User: What surface does this antibody Fv cover on its target, an ArsR-family DNA-binding transcriptional regulator from Actinomycetes?

Target: MTPQSLPQPAVEDLDLSDVLHALSDHSRRTILTVLASGPCRCGSLGLPLAKSTVSHHFKVLRECGLIHVEARGNTRTATLRRDDIEQRFPGLLAVTGILDAALQR

Starting Fv: VH: QITLKESGPTLVKPTQTLTLTCTVSGFSLTSYHIHWIRQPPGKALEWLGVILLNGYVLYNAAFMSRLTITKDNSKNQVVLTMNNMDPVDTATYYCARSEKIDSGFDYWGQGTLVTVSS VL: DIQMTQSPSSLSASVGDRVTITCKASQDIDYGVAWYQQKPGKAPKLLIYDADTRATGVPDRFSGSGYGTDFTFTISSLQPEDIATYFCQQYETFPFTFGQGTKLEIK

Structure prediction before any mutation:
Amino acid sequence: MTPQSLPQPAVEDLDLSDVLHALSDHSRRTILTVLASGPCRCGSLGLPLAKSTVSHHFKVLRECGLIHVEARGNTRTATLRRDDIEQRFPGLLAVTGILDAALQR
Amino acid sequence: QITLKESGPTLVKPTQTLTLTCTVSGFSLTSYHIHWIRQPPGKALEWLGVILLNGYVLYNAAFMSRLTITKDNSKNQVVLTMNNMDPVDTATYYCARSEKIDSGFDYWGQGTLVTVSS
Amino acid sequence: DIQMTQSPSSLSASVGDRVTITCKASQDIDYGVAWYQQKPGKAPKLLIYDADTRATGVPDRFSGSGYGTDFTFTISSLQPEDIATYFCQQYETFPFTFGQGTKLEIK
């Protein structure tokens, strides 16, 4: 089965307003905090949210360019685009507390 | 030599708080996730939760209200705290590691039997 | 929560026999399955992960297969040291859940 990347902006097309909007939601920052520890299948998150709400958050995060999603059959694997975000917005992940759960308040 | 070892009390009275420590060796807590699992006598294993590399914790919702997992990377220790223990919580408690958030557990501790009774 | 239904719950076989144990997931879990061996008083030992991949140091006689909801664990030629309880675990969706186990005995 060949993995397929779902649509996302190129690193040079990351829009600050879209990224800030995505980061304004606590649940989306929580998702990013989990993904800072490594890739995860979208169905493996144990967040206290409805499945449709989680799916919506993943769509927002992908479309603004904060995460990469690969599809392989029925499985969706999400990865934090850490290097791309640091390239485009140096220091953003650190200041928002995404890299260290103790800093997420 | 990769090891995990659970330590703590083996007898707890109902309503008391259980505290177990998992001490690891041969790997860094910044590189592996640590899970807590228990096995009631004669029953299937139950996953309790995982503490991730960056300290974020994912809990099994069934235990979430009375369960806390913390770690100290410099001491190679992960701590499980479970409030309001009941005789049904009698089980062998294990810590185990995983390389990925969603993978099997490649190394387990020996386990420690915790009995909850008057 | 995903229920993992394992069968049989116990089985007896002779040395050299082919042994097959199955797990059925209550919903599609792709390949997110591990198989463990647990001897009395010991921690579980990982044998198979991602449905079909042997863990390091695990003998060739142990294998796994399956995708979606139906998973199979096989011992191709049973050895005396294989007396244990075997169980599956899903890790596709939280909370992770386990099969109830299959106790394997030698006739």
């Amino acid at each position: 089965m060949t993995p397929q990347s779902l649509p996302q902006p190129a690193v040079e097309d990351l829009d600050l307003s879209d990224v800030l909007h995505a980061l304004s939601d606590h649940s989306r920052r929580t998702i990013l905090t989990v993904l800072a520890s490594g890739p995860c299948r979208c169905g493996s998150l144990g967040l206290p949210l409805a499945k449709s709400t989680v799916s919506h958050h993943f769509k927002v995060l992908r479309e603004c360019g904060l995460i990469h999603v690969e599809a392989r059959g029925n499985t969706r694997t999400a990865t934090l685009r850490r290097d791309d975000i640091e390239q485009r917005f140096p220091g953003l992940l650190a200041v928002t507390g995404i890299l260290d759960a103790a800093l997420q308040r | 030599q990769i090891t995990l070892k659970e330590s703590g009390p083996t007898l707890v009275k109902p309503t008391q708080t259980l505290t177990l420590t998992c001490t690891v060796s041969g790997f860094s807590l910044t590189s592996y996730h640590i899970h807590w699992i228990r096995q009631p006598p004669g029953k299937a294993l139950e996953w309790l939760g995982v503490i991730l590399l960056n300290g974020y914790v994912l809990y099994n919702a069934a235990f979430m209200s009375r369960l806390t997992i913390t770690k100290d990377n410099s001491k190679n220790q992960v701590v499980l705290t479970m409030n309001n223990m009941d005789p049904v919580d009698t089980a062998t408690y294990y810590c185990a590691r995983s390389e990925k958030i969603d993978s099997g557990f490649d190394y387990w501790g020996q386990g420690t039997l915790v009995t909850v009774s008057s | 929560d995903i229920q993992m239904t394992q069968s049989p719950s116990s089985l007896s076989a002779s040395v050299g026999d082919r042994v097959t144990i199955t797990c059925k997931a209550s919903q599609d879990i792709d390949y997110g399955v591990a198989w463990y061996q647990q001897k009395p008083g010991k921690a579980p030992k990982l044998l198979i992960y991602d449905a079909d991949t042997r863990a390091t140091g695990v003998p060739d006689r142990f294998s796994g297969s399956g995708y979606g909801t139906d998973f199979t664990f096989t011992i191709s030629s049973l050895q005396p040291e294989d007396i244990a309880t075997y169980f599956c675990q899903q890790y596709e969706t939280f909370p992770f859940t386990f099969g109830q186990g299959t106790k394997l005995e030698i006739k």

Advisor: The heavy chain covers a target helix around Val34 and Ser37, and both chains meet the following loop around Arg41 and Ser44. Numbering is sequential along each chain. The structures and binding effects here are a prediction model's presumably sensible guesses, not measurements.

User: What do heavy-chain L52H and L53Y do together?

Advisor: The modelled interaction gets much weaker. Both CDR-H2 leucines rest against target Ser37, with Leu52 also on Val34, and the variant has no reliable placement. Bulkier rings may fit this helix poorly, though neither swap is isolated.

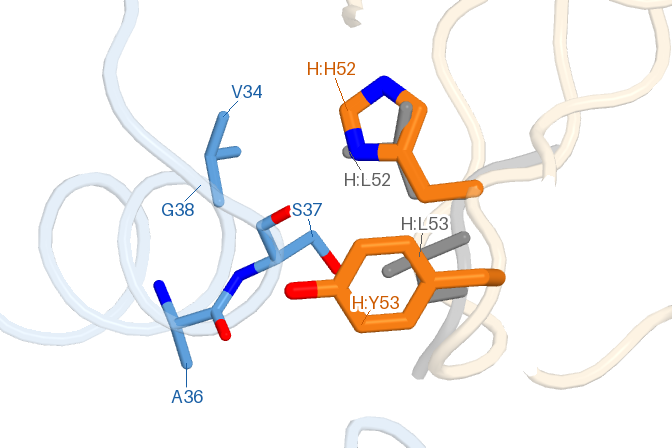
Heavy-chain L52H and L53Y overlaid on the earlier pose, with old side chains gray, new ones orange, and target residues including Val34 and Ser37 blue. The close-ups each come from a single predicted structure, whose polar contacts are dashed; only those that persist from model to model count as bonds in the text.

User: And heavy-chain D102K?

Advisor: It is expected to hurt. In CDR-H3, Asp102 forms a salt bridge with target Arg41 and hydrogen bonds with Arg41 and Ser44. Lysine instead bonds to the target's Pro39 backbone in a different pose, plausibly because the arginine repels it.

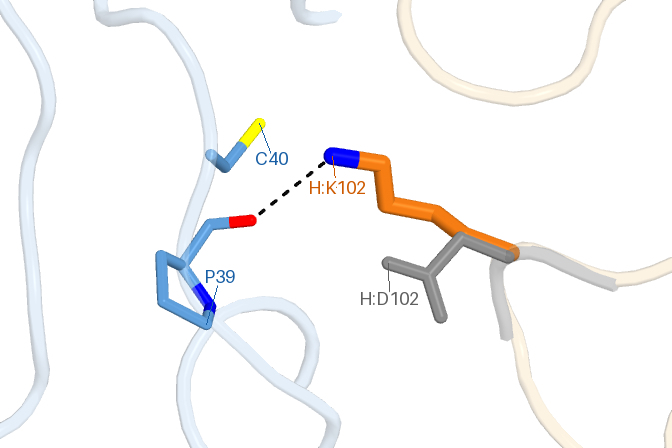
Heavy-chain D102K near target Pro39 and Cys40, with the old binder overlaid on the new pose.

User: What about light-chain E92Y?

Advisor: The modelled interaction gets stronger, making this the current lead. This CDR-L3 position gives up its salt bridge to target Arg41 but still lies against it, and its backbone hydrogen bond moves from Ser44 to Arg41. Light-chain Phe94 gains a backbone bond with target Ser44, so the rearranged bonding may outweigh the lost charge pair.

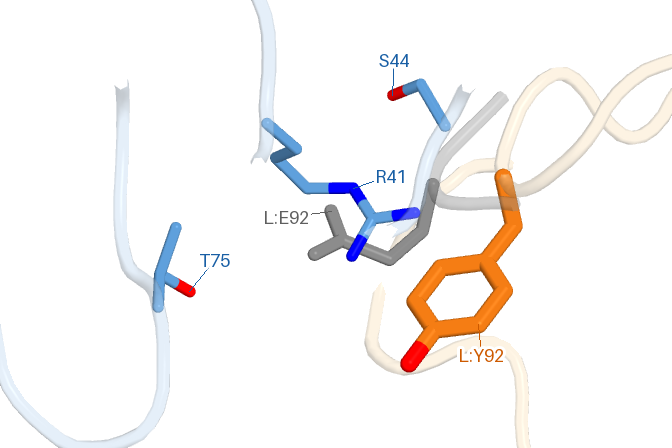
Light-chain E92Y beside target Arg41 and Ser44.

User: How does light-chain T93Y fare?

Advisor: This swap is expected to hurt. Threonine hydrogen-bonds to the target's Gly43 backbone and touches Ser44, while tyrosine only leans on them. Light-chain Tyr92 and Phe94 also lose backbone bonds to the target, suggesting that the ring displaces its neighbours.

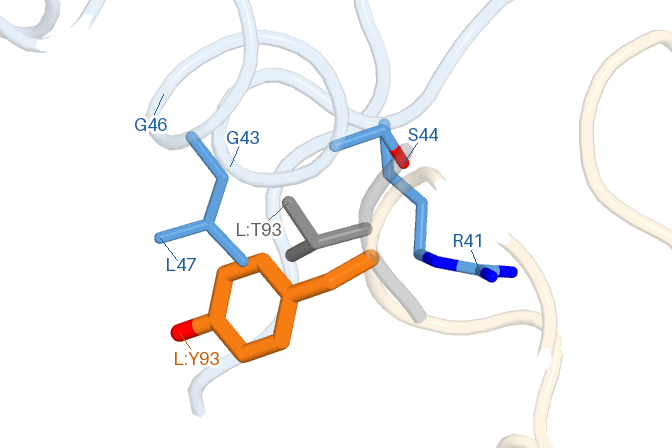
Light-chain T93Y beside target Gly43 and Ser44.

User: Suppose heavy-chain Y56T comes with light-chain T93H?

Advisor: The modelled interaction becomes far weaker. Heavy-chain Tyr56 spans target Thr33, Val34 and Ala101, whereas threonine reaches only Thr33. The histidine keeps the bond to target Gly43, but light-chain Tyr92 loses its bond to Arg41. Either swap could be responsible.

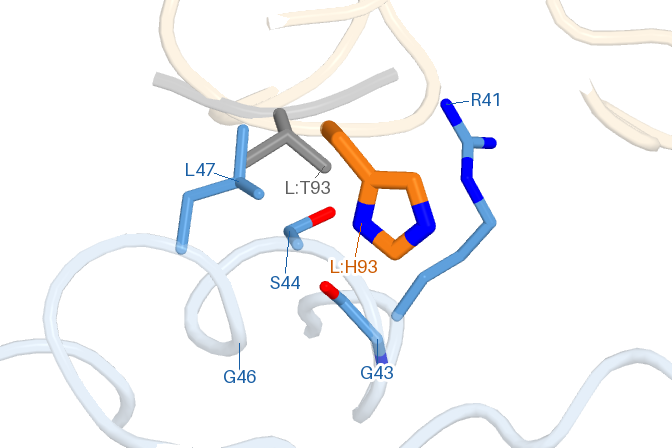
Light-chain T93H near target Gly43 and Leu47.

User: What of heavy-chain L58M and I101V?

Advisor: Together they are expected to hurt. Methionine touches target Val34 as leucine does. Valine keeps Ile101's contacts with target Val34 and Cys40 but loses Ser37 and Gly38, so its shorter reach is a possible cause.

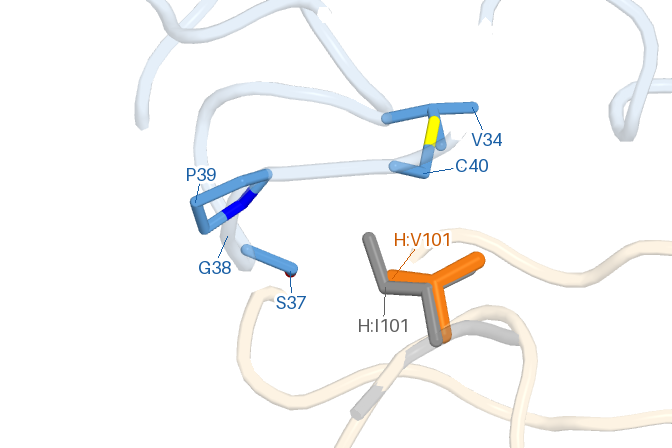
Heavy-chain I101V among target Val34, Ser37, Gly38 and Cys40.

User: And heavy-chain L52W alone?

Advisor: It leaves the modelled interaction much weaker. Leucine fits against target Val34 and Ser37, but with tryptophan no dependable pose emerges. There is probably too little room for so large a ring.

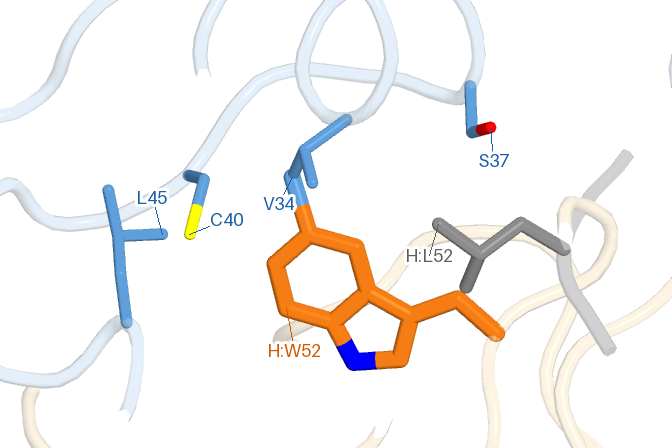
Heavy-chain L52W near target Val34 and Ser37.

User: What happens with heavy-chain G55F plus light-chain Y92V?

Advisor: Predicted binding is about unchanged, so the current lead stays. Glycine only grazes target Ala101, while phenylalanine reaches target Asp100 and Ala102. Valine still touches target Arg41 but loses tyrosine's backbone bond to it. Gains and losses may cancel.

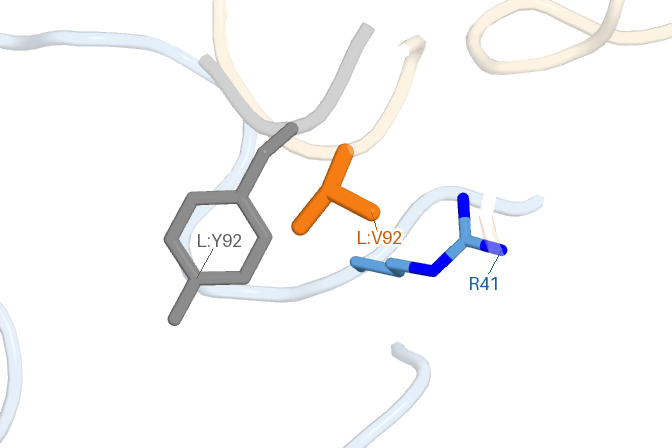
Light-chain Y92V beside target Arg41.

User: How about heavy-chain D102W?

Advisor: That is expected to hurt badly. Aspartate hydrogen-bonds to target Ser44 and the Arg41 backbone. Tryptophan reaches Leu45 and bonds to the Ser44 backbone, but loses Arg41. Heavy-chain Ile101 also comes off target Val34 and Cys40, which suggests crowding.

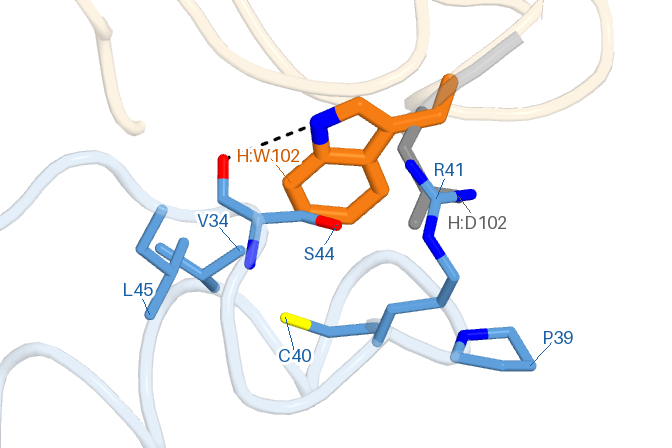
Heavy-chain D102W among target Cys40, Arg41, Ser44 and Leu45.

User: And heavy-chain L53A with light-chain Y92E?

Advisor: The modelled interaction weakens sharply. Alanine scarcely reaches target Ser37, losing leucine's packing and backbone bond. Glutamate restores the salt bridge to target Arg41, but light-chain Phe94 loses its bond to Ser44. Since this undoes a favorable swap, both changes may contribute.

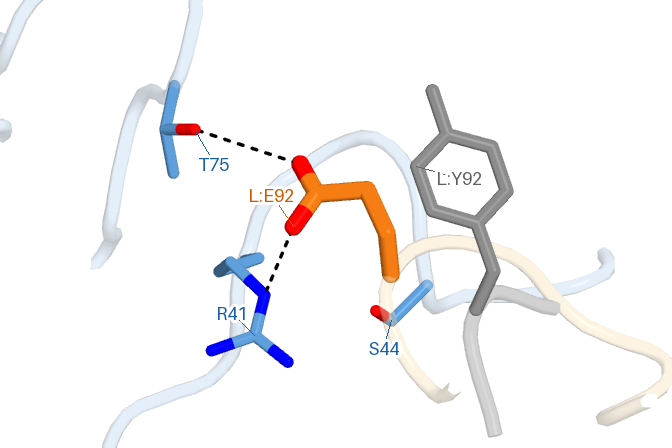
Light-chain Y92E beside target Arg41 and Ser44.

User: What do light-chain D30N and G32F do?

Advisor: They are expected to help, and both join Tyr92 in the current lead. In CDR-L1, Asp30 only brushes target Thr75, while asparagine hydrogen-bonds to Asn74 and Thr75. Phenylalanine lies against target Arg41, where glycine has no lasting contact. Aromatic rings suit arginine's flat, charged group, but the credit cannot be divided.

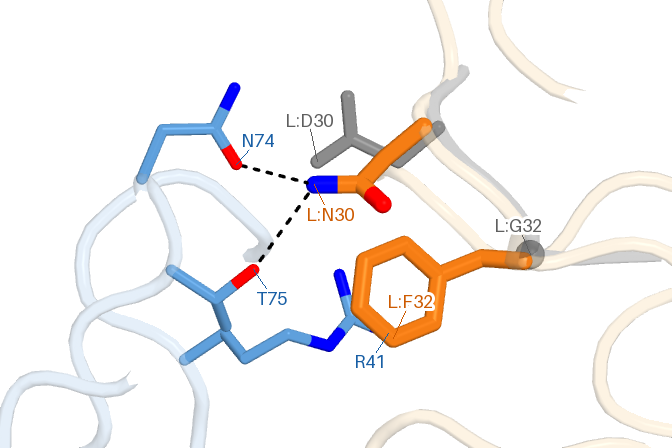
Light-chain D30N and G32F near target Arg41, Asn74 and Thr75.

User: What about light-chain T93N?

Advisor: Here the modelled interaction gets weaker. Threonine now bonds to the backbones of target Gly43 and Ser44 and nestles against Ser44. Asparagine hardly meets either, so polarity alone seems insufficient.

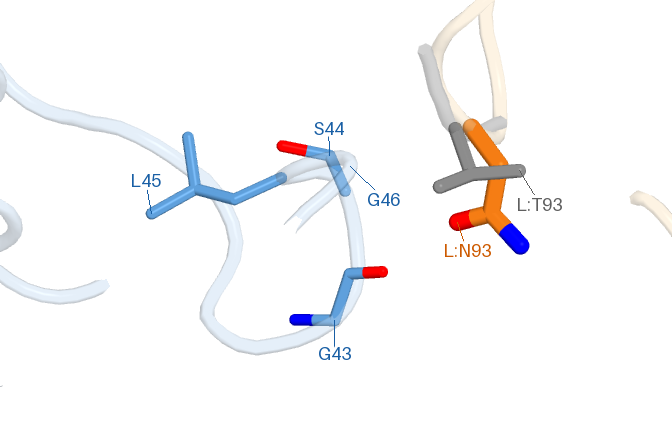
Light-chain T93N beside target Gly43 and Ser44.

User: And light-chain Y91N with F94L?

Advisor: The pair is expected to hurt greatly. Position 91 keeps its backbone bond to target Arg41. Leucine touches target Ser44, Leu45 and Gly46 but lacks phenylalanine's backbone bond to Ser44. Heavy-chain Ile101 also loses target Val34, Ser37 and Gly38, so one or both rings may support CDR-H3.

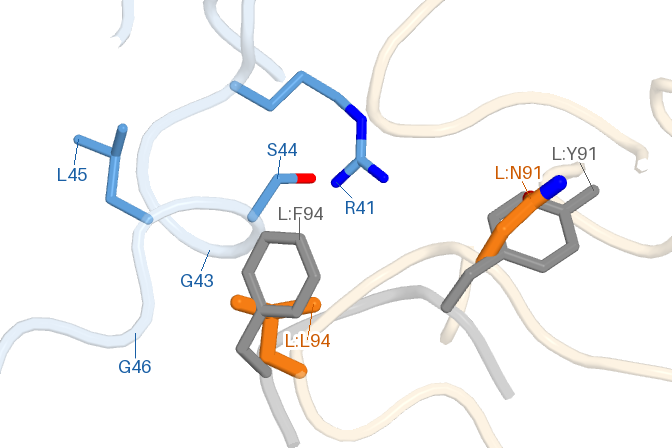
Light-chain Y91N and F94L near target Arg41, Ser44 and Leu45.

User: How do light-chain Y92E and T93I fare?

Advisor: The modelled interaction grows stronger, and this variant becomes the current lead. Glutamate keeps tyrosine's backbone bond to target Arg41, without a salt bridge. Isoleucine gives up threonine's hydrogen bonds, stays against target Ser44 and adds Gly46. That packing may help, but the contacts do not clearly explain the gain.

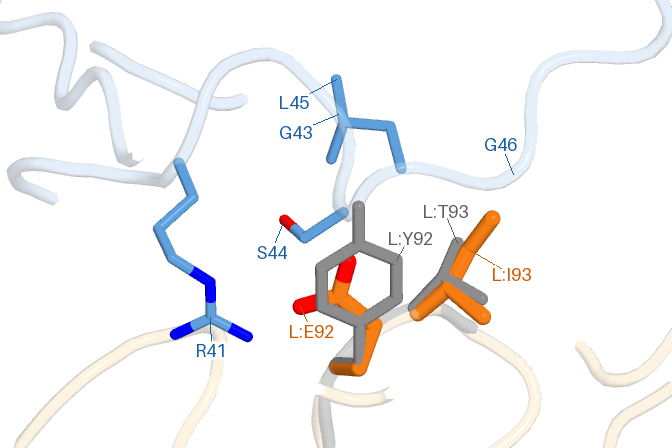
Light-chain Y92E and T93I near target Arg41, Ser44 and Gly46.

User: What about heavy-chain L52F and N54P?

Advisor: They are expected to hurt severely, and the variant cannot be placed with confidence. In the current lead, Leu52 meets target Val34 and Ser37, while Asn54 hydrogen-bonds to target Thr33, Ser37, Ile98 and Ala101. Proline has neither a side-chain amide nor a backbone NH, and phenylalanine may crowd the helix.

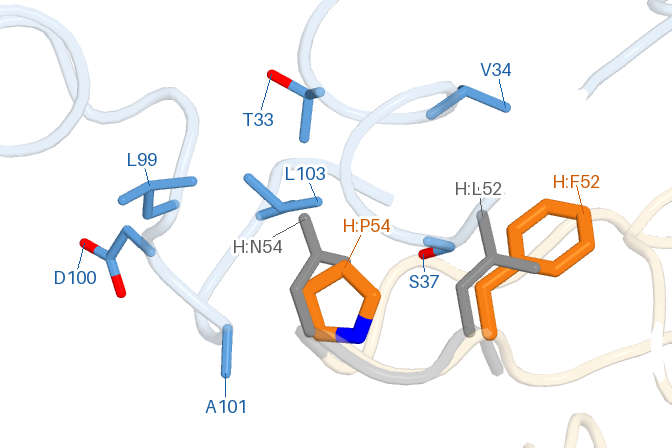
Heavy-chain L52F and N54P near target Thr33, Val34, Ser37 and Ala101.

User: Which design comes out best?

Advisor: The one with light-chain D30N, G32F and T93I, with position 92 back at glutamate and the heavy chain unchanged. Its modelled interaction is far stronger than the starting design's, and its interface is confidently predicted.

Best design: VH: QITLKESGPTLVKPTQTLTLTCTVSGFSLTSYHIHWIRQPPGKALEWLGVILLNGYVLYNAAFMSRLTITKDNSKNQVVLTMNNMDPVDTATYYCARSEKIDSGFDYWGQGTLVTVSS VL: DIQMTQSPSSLSASVGDRVTITCKASQDINYFVAWYQQKPGKAPKLLIYDADTRATGVPDRFSGSGYGTDFTFTISSLQPEDIATYFCQQYEIFPFTFGQGTKLEIK

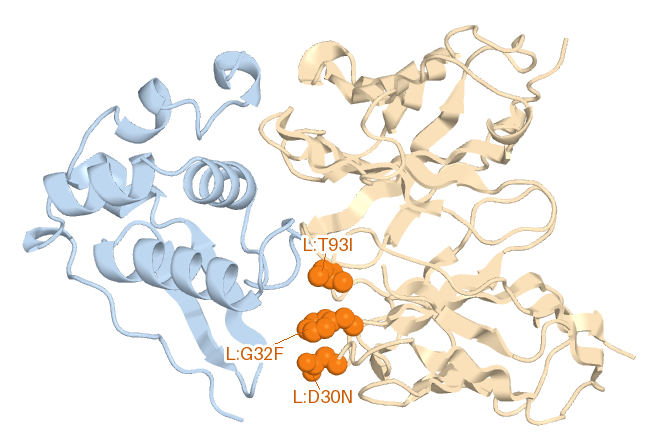
The whole final complex, with the target pale blue, the binder pale orange and side chains that differ from the start as orange spheres.

User: So what does this target want from a binder?

Advisor: Along the target's Thr33 to Ser37 helix, the predictions favor heavy-chain leucines at 52 and 53, hydrogen-bonding Asn54, aromatic Tyr56 and the full reach of Ile101. Around target Arg41, they favor small, acidic heavy-chain Asp102, plus light-chain Phe32 together with Asn30, which bonds to target Asn74.

Along the target's Arg41 to Gly46 loop, they favor backbone bonds from light-chain Tyr91, position 92 and Phe94, with a beta-branched residue at 93. Tyr92 scores above glutamate beside Thr93, but the best design pairs Glu92 with Ile93.

They argue against rings at heavy-chain 52 or light-chain 93, positive charge or bulk at heavy-chain 102, and combinations that trim heavy-chain 53, 56 or 101 or remove both light-chain rings at 91 and 94.